# Nanobody edits against a Flavobacterium album MbnP-like protein

The target was the copper-binding protein MbnP-like domain-containing protein from Flavobacterium album.

Target sequence, possibly a single domain: MYLSGLCFYDKGKKVYEAPNSYYLLDINDTASLNRQLEIPEGLTYDEIRFLFGIDDTTNNEGIGSGDLDPSKGMYWAWQTGYINMKLEGATKSGKEFQFHLGGFLKPYSSFHELRFKTATRDLLEINIDIEKFVNSFSFRDIPMIMSPGEKAVLLSQKAALMFSLL

Starting nanobody, numbered sequentially rather than by an antibody scheme: QVKLQESGGGLVQPGESLTLSCAVSVRSSDDVIVGWYRQAPGKQREMVASILDKLKPKYLDSVKGRFTVSRDNTKNTVKLQMNSLKPEDTAIYYCNAKLFYGFYTDNYWGQGTQVTVSS

Computed backbone of the complex, before any changes:
Amino acid sequence: MYLSGLCFYDKGKKVYEAPNSYYLLDINDTASLNRQLEIPEGLTYDEIRFLFGIDDTTNNEGIGSGDLDPSKGMYWAWQTGYINMKLEGATKSGKEFQFHLGGFLKPYSSFHELRFKTATRDLLEINIDIEKFVNSFSFRDIPMIMSPGEKAVLLSQKAALMFSLL
Amino acid sequence: QVKLQESGGGLVQPGESLTLSCAVSVRSSDDVIVGWYRQAPGKQREMVASILDKLKPKYLDSVKGRFTVSRDNTKNTVKLQMNSLKPEDTAIYYCNAKLFYGFYTDNYWGQGTQVTVSS
């Protein structure tokens, strides 16, 4: 999944924006789950904001590098853009499911800005409760989402509920 | 069951402010999109503002910067602060709750509250 656009706010005003903050998180790659960011010394903030997903500006710039490299398997051809989240697997009964939640064009934008109140700290721990997402609905009904659309928007909103700040 | 109760409507002069309130009775507040919609006479109902958990609130372009939606999860209340009111803001304002249900949403509507801005 992608997190991007990490910003720091104090009393509703942006006080710092992390440069080139595009993070492809992969549960099978522990190093992807631990990121270091240099911030200005003495920075004080009371809120962090970031995107679940990749915004329309970045998508409109085309193919990126690093975490945005299409070889990472998170990009659709023909200007459909980045996939914000892939969740693939099978139920205990062997029924396969594939959720590729993407899209950046109105009305089917599947990226979302998240906002967390927090005191200034050296370690930001974001909990991603995947069980909360998968337990919130039955996979028997809809095993596949593979394109932008209303269902991708709905599922991306529901997936955004996985995030909490520890 | 979902129950919605609006309050705070009234008659005001242009440039004045109102606060609408919606008491939202749901089992979990982090699984529901709460929104304010309005319907002027002879017009279709339109979304004014919506809020879901920690996500950035959404607004109708014509009210952006004037209206602010906020949620108090401890009181199960969603408020719409309406500043710099204009005659074109005159409408019935409805609270809406969208609950996620599998791959669908269930929609619940309040009875509405009248907002009238003198011309």
């Amino acid at each position: 999944m992608y997190l991007s656009g990490l910003c720091f706010y104090d009393k509703g005003k942006k006080v710092y924006e992390a440069p080139n903050s595009y993070y492809l998180l992969d549960i099978n790659d522990t190093a992807s789950l631990n990121r270091q960011l240099e911030i200005p010394e003495g920075l004080t903030y009371d809120e962090i904001r970031f995107l679940f997903g990749i915004d329309d500006t970045t998508n409109n710039e085309g193919i990126g590098s690093g975490d945005l490299d299409p070889s990472k398997g998170m990009y659709w051809a023909w200007q459909t853009g980045y996939i914000n989240m892939k969740l693939e697997g099978a139920t205990k009964s062997g029924k396969e499911f594939q959720f590729h939640l993407g899209g950046f064009l109105k009305p089917y934008s599947s990226f979302h800005e998240l906002r967390f109140k927090t005191a200034t700290r050296d370690l930001l721990e974001i909990n991603i409760d995947i069980e909360k997402f998968v337990n919130s609905f039955s996979f028997r009904d809809i095993p596949m989402i593979m394109s932008p659309g209303e269902k991708a928007v709905l599922l991306s909103q529901k997936a955004a509920l996985m995030f909490s700040l520890l | 069951q979902v129950k919605l109760q609006e309050s705070g409507g009234g008659l005001v002069q242009p440039g004045e402010s109102l606060t609408l309130s919606c008491a939202v009775s749901v089992r979990s507040s982090d699984d529901v999109i709460v929104g304010w919609y309005r319907q002027a006479p002879g017009k279709q109902r339109e979304m004014v503002a919506s809020i879901l958990d920690k996500l950035k609130p959404k607004y109708l372009d014509s009210v952006k910067g004037r209206f602010t939606v906020s949620r108090d999860n401890t009181k199960n209340t969603v408020k719409l602060q309406m500043n710099s009111l204009k005659p074109e803001d005159t409408a019935i304002y409805y609270c809406n709750a969208k609950l996620f249900y599998g791959f669908y949403t269930d929609n619940y509507w309040g009875q509405g509250t009248q907002v009238t801005v003198s011309s």

All structures and effects on binding were computed, not measured in experiments.

## 1. Position 104

With aspartate in place of Tyr104 in CDR3, predicted affinity increased greatly, and this variant became the incumbent. Tyrosine had only grazed target Lys151, and aspartate merely brushed Lys151 and Leu154, though its charge may suit the lysine. The benefit may have been indirect: binder Asp31 gained a salt bridge to target Lys132, binder Phe100 reached Leu161, and binder Phe103 formed a backbone hydrogen bond to Lys151.

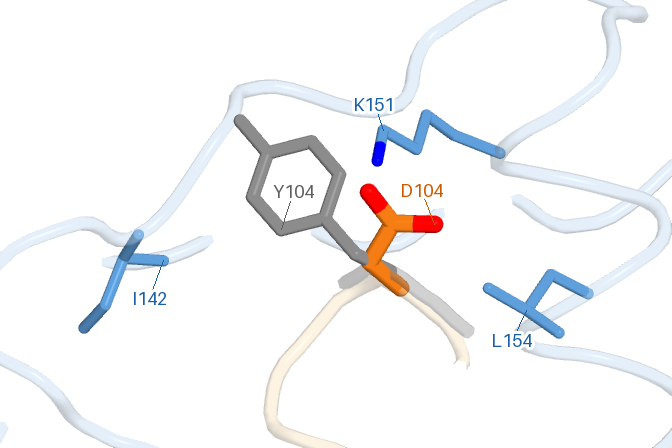
Aspartate (orange) in place of Tyr104 (gray), with target Ile142, Lys151 and Leu154 (blue). Dashes in these pictures mark polar contacts in a single prediction; the description keeps to bonds found in a majority of the models.

## 2. Position 56

Valine in place of Lys56 in CDR2 left computed binding about level, so the incumbent stayed. Both residues packed against target Glu113 and Arg115 and bonded backbone to backbone with Glu113. Removing the positive charge near Arg115 brought no net benefit, suggesting that the main chain mattered more here.

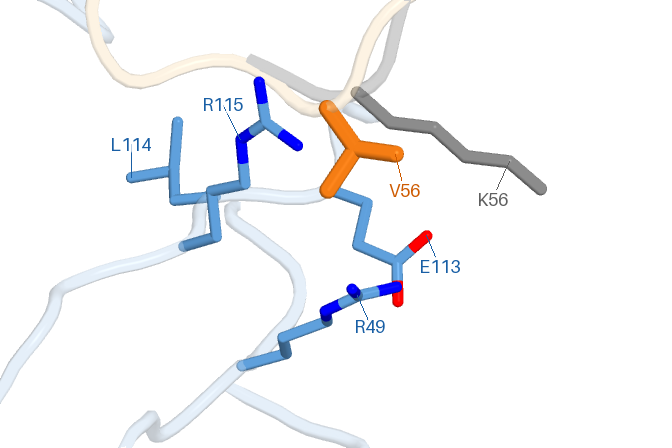
Valine in place of Lys56, with target Glu113, Leu114 and Arg115.

## 3. Position 54

Aspartate in place of Lys54 in CDR2 caused a large predicted loss. Lysine had shared a backbone hydrogen bond with target Arg115 and lain against Phe116. The variant could not be placed reliably, perhaps because a short carboxylate substitutes poorly for lysine's long hydrocarbon stem beside an aromatic ring.

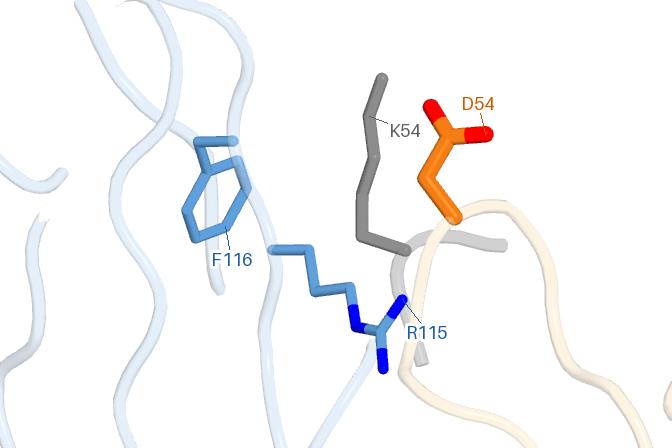
Aspartate in place of Lys54, with target Arg115 and Phe116.

## 4. Position 102

The modelled interface improved with aspartate in place of Gly102 in CDR3, and the edit was carried forward. Aspartate kept glycine's backbone hydrogen bond to target Lys158 and added hydrogen bonds to the side chain and backbone of Ser138, plausibly anchoring CDR3 to that target loop. Framework Asp61 also gained a salt bridge to target Lys106.

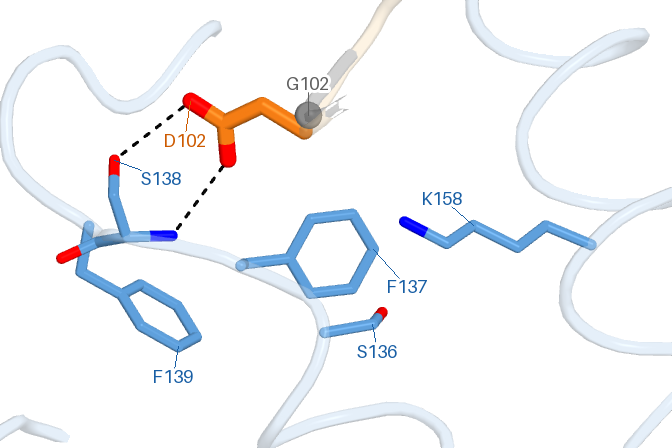
Aspartate in place of Gly102, with target Ser138, Phe139 and Lys158.

## 5. Position 57

With isoleucine in place of Pro57 in CDR2, computed binding went down sharply. Proline had made only glancing contact with target Arg115, and the variant had no dependable pose. The contacts do not explain this, but proline's rigid ring may have held the neighboring residues in shape.

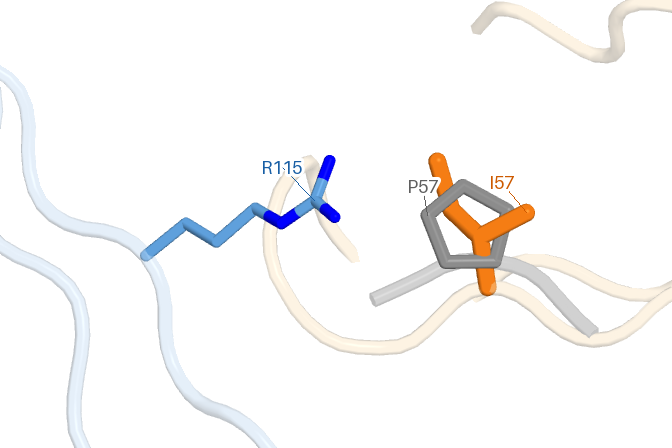
Isoleucine in place of Pro57, laid onto the earlier design's pose, with target Arg115.

## 6. Position 54

Aspartate in place of Lys54, now on the updated incumbent, was far inferior by the score. Besides contacting target Arg115 and Phe116, this lysine packed against Phe163 and hydrogen-bonded to its backbone. Again no trustworthy pose emerged, consistent with a need for lysine's reach or charge.

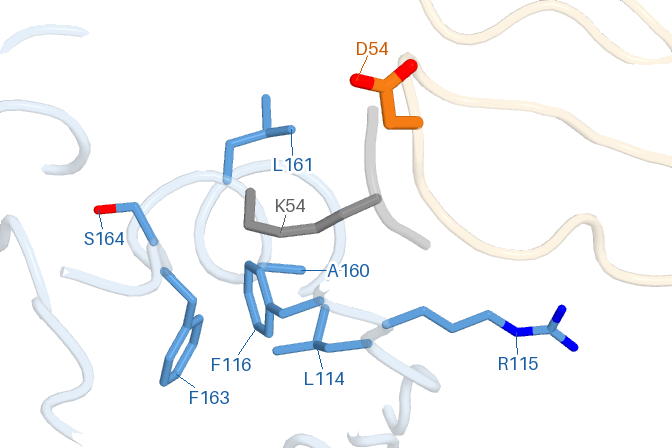
Aspartate in place of Lys54, with target Arg115, Phe116 and Phe163.

## 7. Position 52

Predicted affinity decreased with tyrosine in place of Leu52 in CDR2. Tyrosine retained leucine's packing against target Gln157 and Leu161 and added Lys158. However, binder Lys54 lost its backbone bond to Arg115, and binder Asp31 switched its salt bridge from Lys132 to Lys158. The larger ring probably shifted the nanobody on the target.

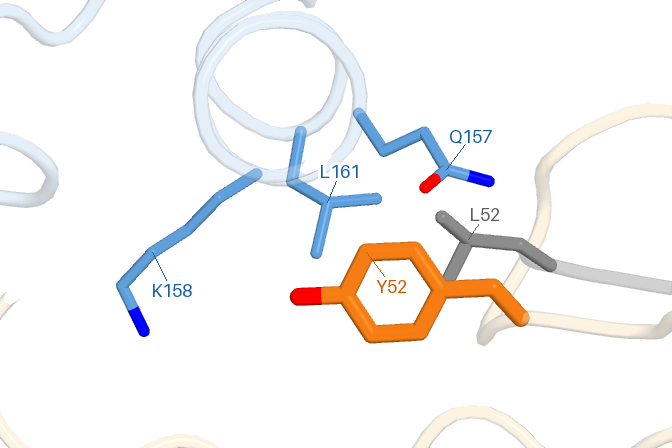
Tyrosine in place of Leu52, with target Gln157, Lys158 and Leu161.

## 8. Position 55

Tyrosine in place of Leu55 in CDR2 made the modelled interface deteriorate badly. Leucine had nestled between His112 and Leu114 on a target strand and Ala160 on a target helix. The variant's placement was uncertain, and the niche may have been too tight for a hydroxyl-bearing ring.

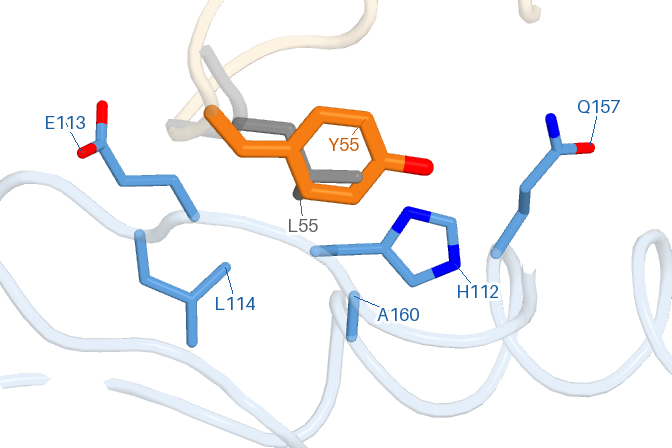
Tyrosine in place of Leu55, with target His112, Leu114 and Ala160.

## 9. Position 103

Tryptophan in place of Phe103 in CDR3 scored about the same, and phenylalanine was retained. Both rings packed against target Phe99, Phe137, Pro143 and Leu155. Tryptophan also reached Phe139 and Ile142 and hydrogen-bonded to the Ser138 backbone. This hydrophobic pocket apparently had room for a larger aromatic but did not reward it.

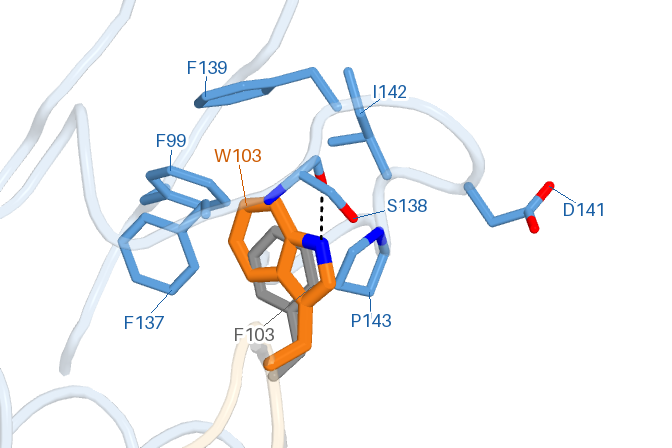
Tryptophan in place of Phe103, with target Phe99, Phe137, Ser138, Phe139, Ile142 and Pro143.

## 10. Position 100

A large predicted loss followed from tyrosine in place of Phe100 in CDR3. Tyrosine kept the packing along the target helix at Leu154, Gln157, Lys158 and Leu161 and added a hydrogen bond to Gln157, which binder Leu52 stopped touching. These changes hardly account for the drop, although partly burying a hydroxyl may have been costly.

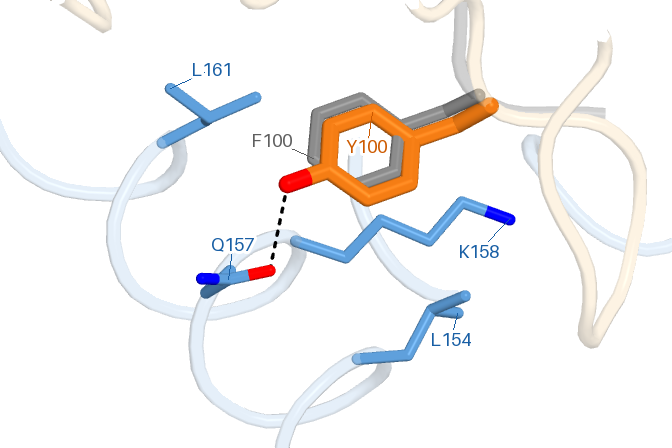
Tyrosine in place of Phe100, with target Leu154, Gln157, Lys158 and Leu161.

## 11. Position 102

With glutamate in place of Asp102, predicted affinity was essentially unchanged, and the incumbent stood. Glutamate reproduced the hydrogen bonds to target Ser138 and Lys158, suggesting that the carboxylate mattered more than the exact side-chain length.

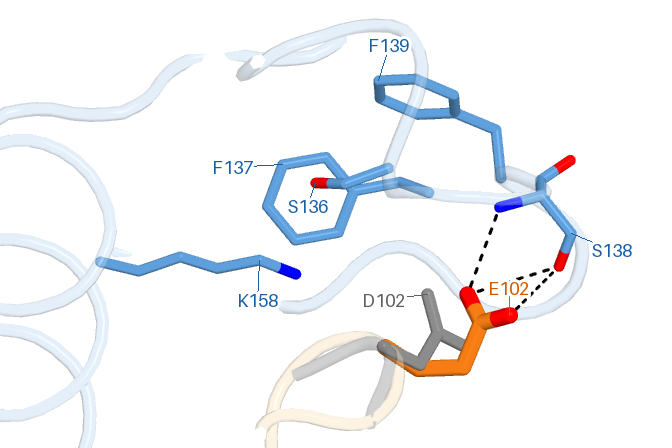
Glutamate in place of Asp102, with target Ser138 and Lys158.

## 12. Position 105

Computed binding went down steeply with arginine in place of Thr105 in CDR3. Threonine had rested against target Leu154, whereas the variant found no convincing pose. A long, positive side chain may fit poorly against a helix that also carries Lys151 and Lys158.

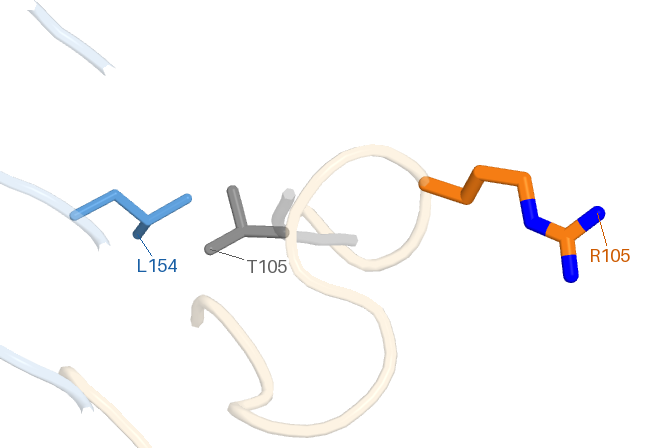
Arginine in place of Thr105, laid onto the earlier design's pose, with target Leu154.

## 13. Position 100

Aspartate in place of Phe100 greatly decreased predicted affinity and left the pose unresolved. It removed the ring that had covered target Leu154, Gln157, Lys158 and Leu161. Together with the tyrosine variant, this implied a preference for a wholly nonpolar side chain, despite the nearby lysine.

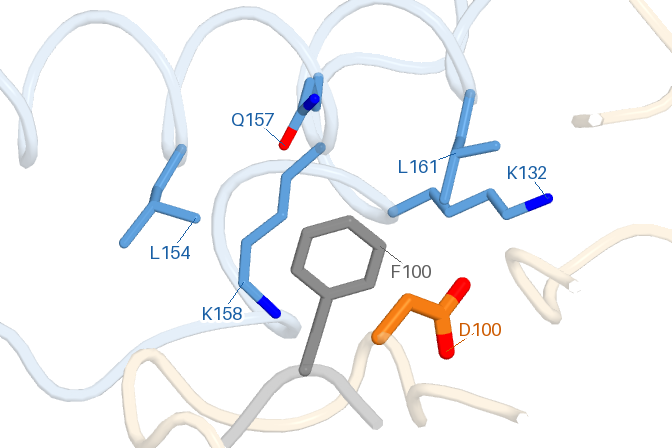
Aspartate in place of Phe100, with target Leu154, Gln157, Lys158 and Leu161.

## 14. Position 103

Isoleucine in place of Phe103 was much inferior by the score. It still touched target Phe137, Pro143 and Leu155 but lost both Phe99 and the backbone hydrogen bond to Lys151. Since tryptophan had preserved those contacts, the pocket seemed to need an aromatic ring's reach as well as hydrophobicity.

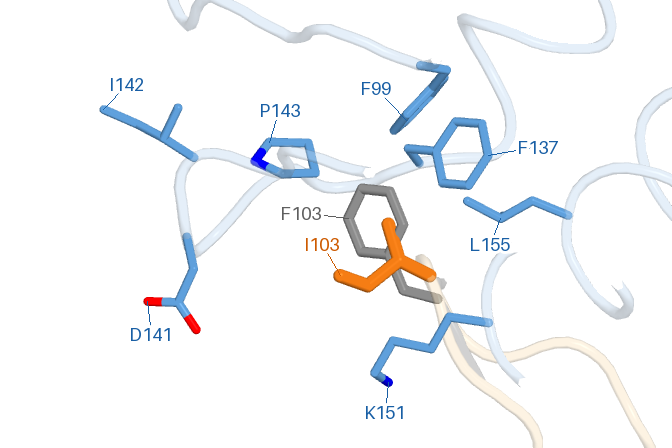
Isoleucine in place of Phe103, with target Phe99, Phe137, Pro143, Lys151 and Leu155.

## 15. Position 102

The modelled interface deteriorated severely with leucine in place of Asp102. Leucine packed against target Phe137 but gave up the hydrogen bonds to Ser138 and Lys158, and the salt bridges of binder Asp31 and Asp61 disappeared. Even glycine had kept the Lys158 bond, so nonpolar bulk probably displaced the loop as well as removing the carboxylate.

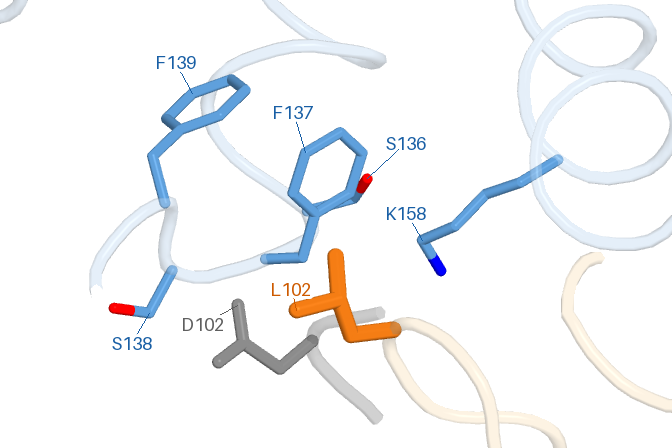
Leucine in place of Asp102, with target Phe137, Ser138 and Lys158.

## 16. Position 55

Glycine in place of Leu55 produced a large predicted loss, with no reliable pose. It removed the side chain that had filled the space among target His112, Leu114 and Ala160, and may have loosened CDR2. With tyrosine also disfavored, this site appeared to need a closely matched size.

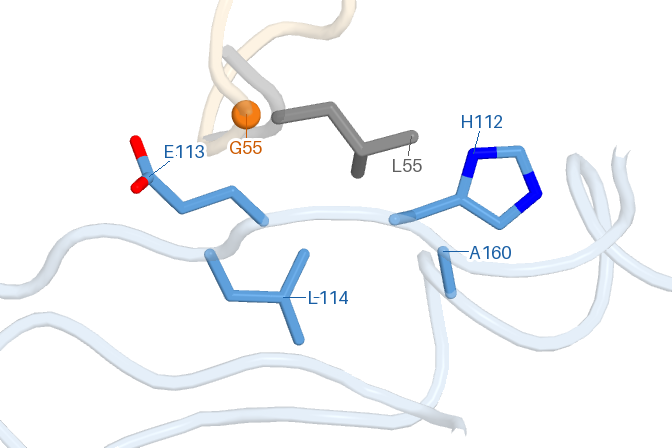
Glycine in place of Leu55, with target His112, Leu114 and Ala160.

## The resulting design

The best design was variant 4, with aspartate in place of both Tyr104 and Gly102. Its predicted binding was far better than the starting nanobody's, and its interface was modelled with moderate confidence. In this model, Asp104 formed a salt bridge with target Lys151.

Final sequence: QVKLQESGGGLVQPGESLTLSCAVSVRSSDDVIVGWYRQAPGKQREMVASILDKLKPKYLDSVKGRFTVSRDNTKNTVKLQMNSLKPEDTAIYYCNAKLFYDFDTDNYWGQGTQVTVSS

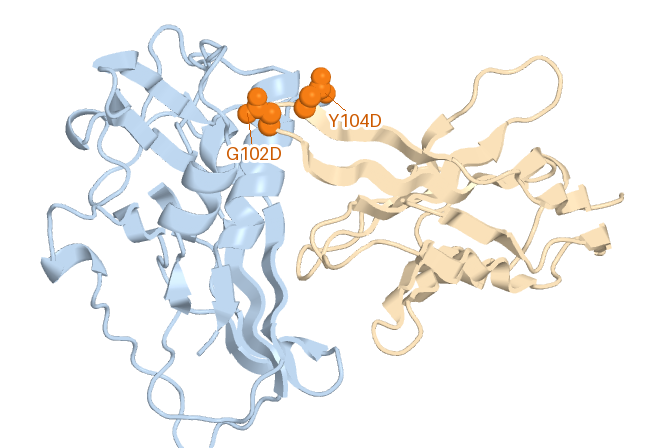
The whole final complex, with the target pale blue, the binder pale orange and side chains that differ from the start as orange spheres.

## What the target wants

In CDR3, the predictions favored phenylalanine at binder position 100 against the target helix around Leu154, and phenylalanine or tryptophan at 103 in the pocket lined by target Phe99, Phe137 and Leu155. Around these rings they favored acids: aspartate or glutamate at 102 for target Ser138, and aspartate at 104 for Lys151.

In CDR2, they favored keeping Leu52 against the target helix, Leu55 in the niche between strand and helix, Lys54 beside target Phe116 and Phe163, and Pro57. Binder positions 54 and 56 paired through their backbones with target Arg115 and Glu113, and 56 accepted lysine or valine.

The predictions argued against tyrosine at binder positions 52, 55 and 100, aspartate at 54 and 100, glycine at 55, isoleucine at 57 and 103, leucine at 102 and arginine at 105. Extra contacts alone did not ensure a predicted gain, so the models favored edits that added suitable polar partners while preserving the hydrophobic fit and backbone pairing.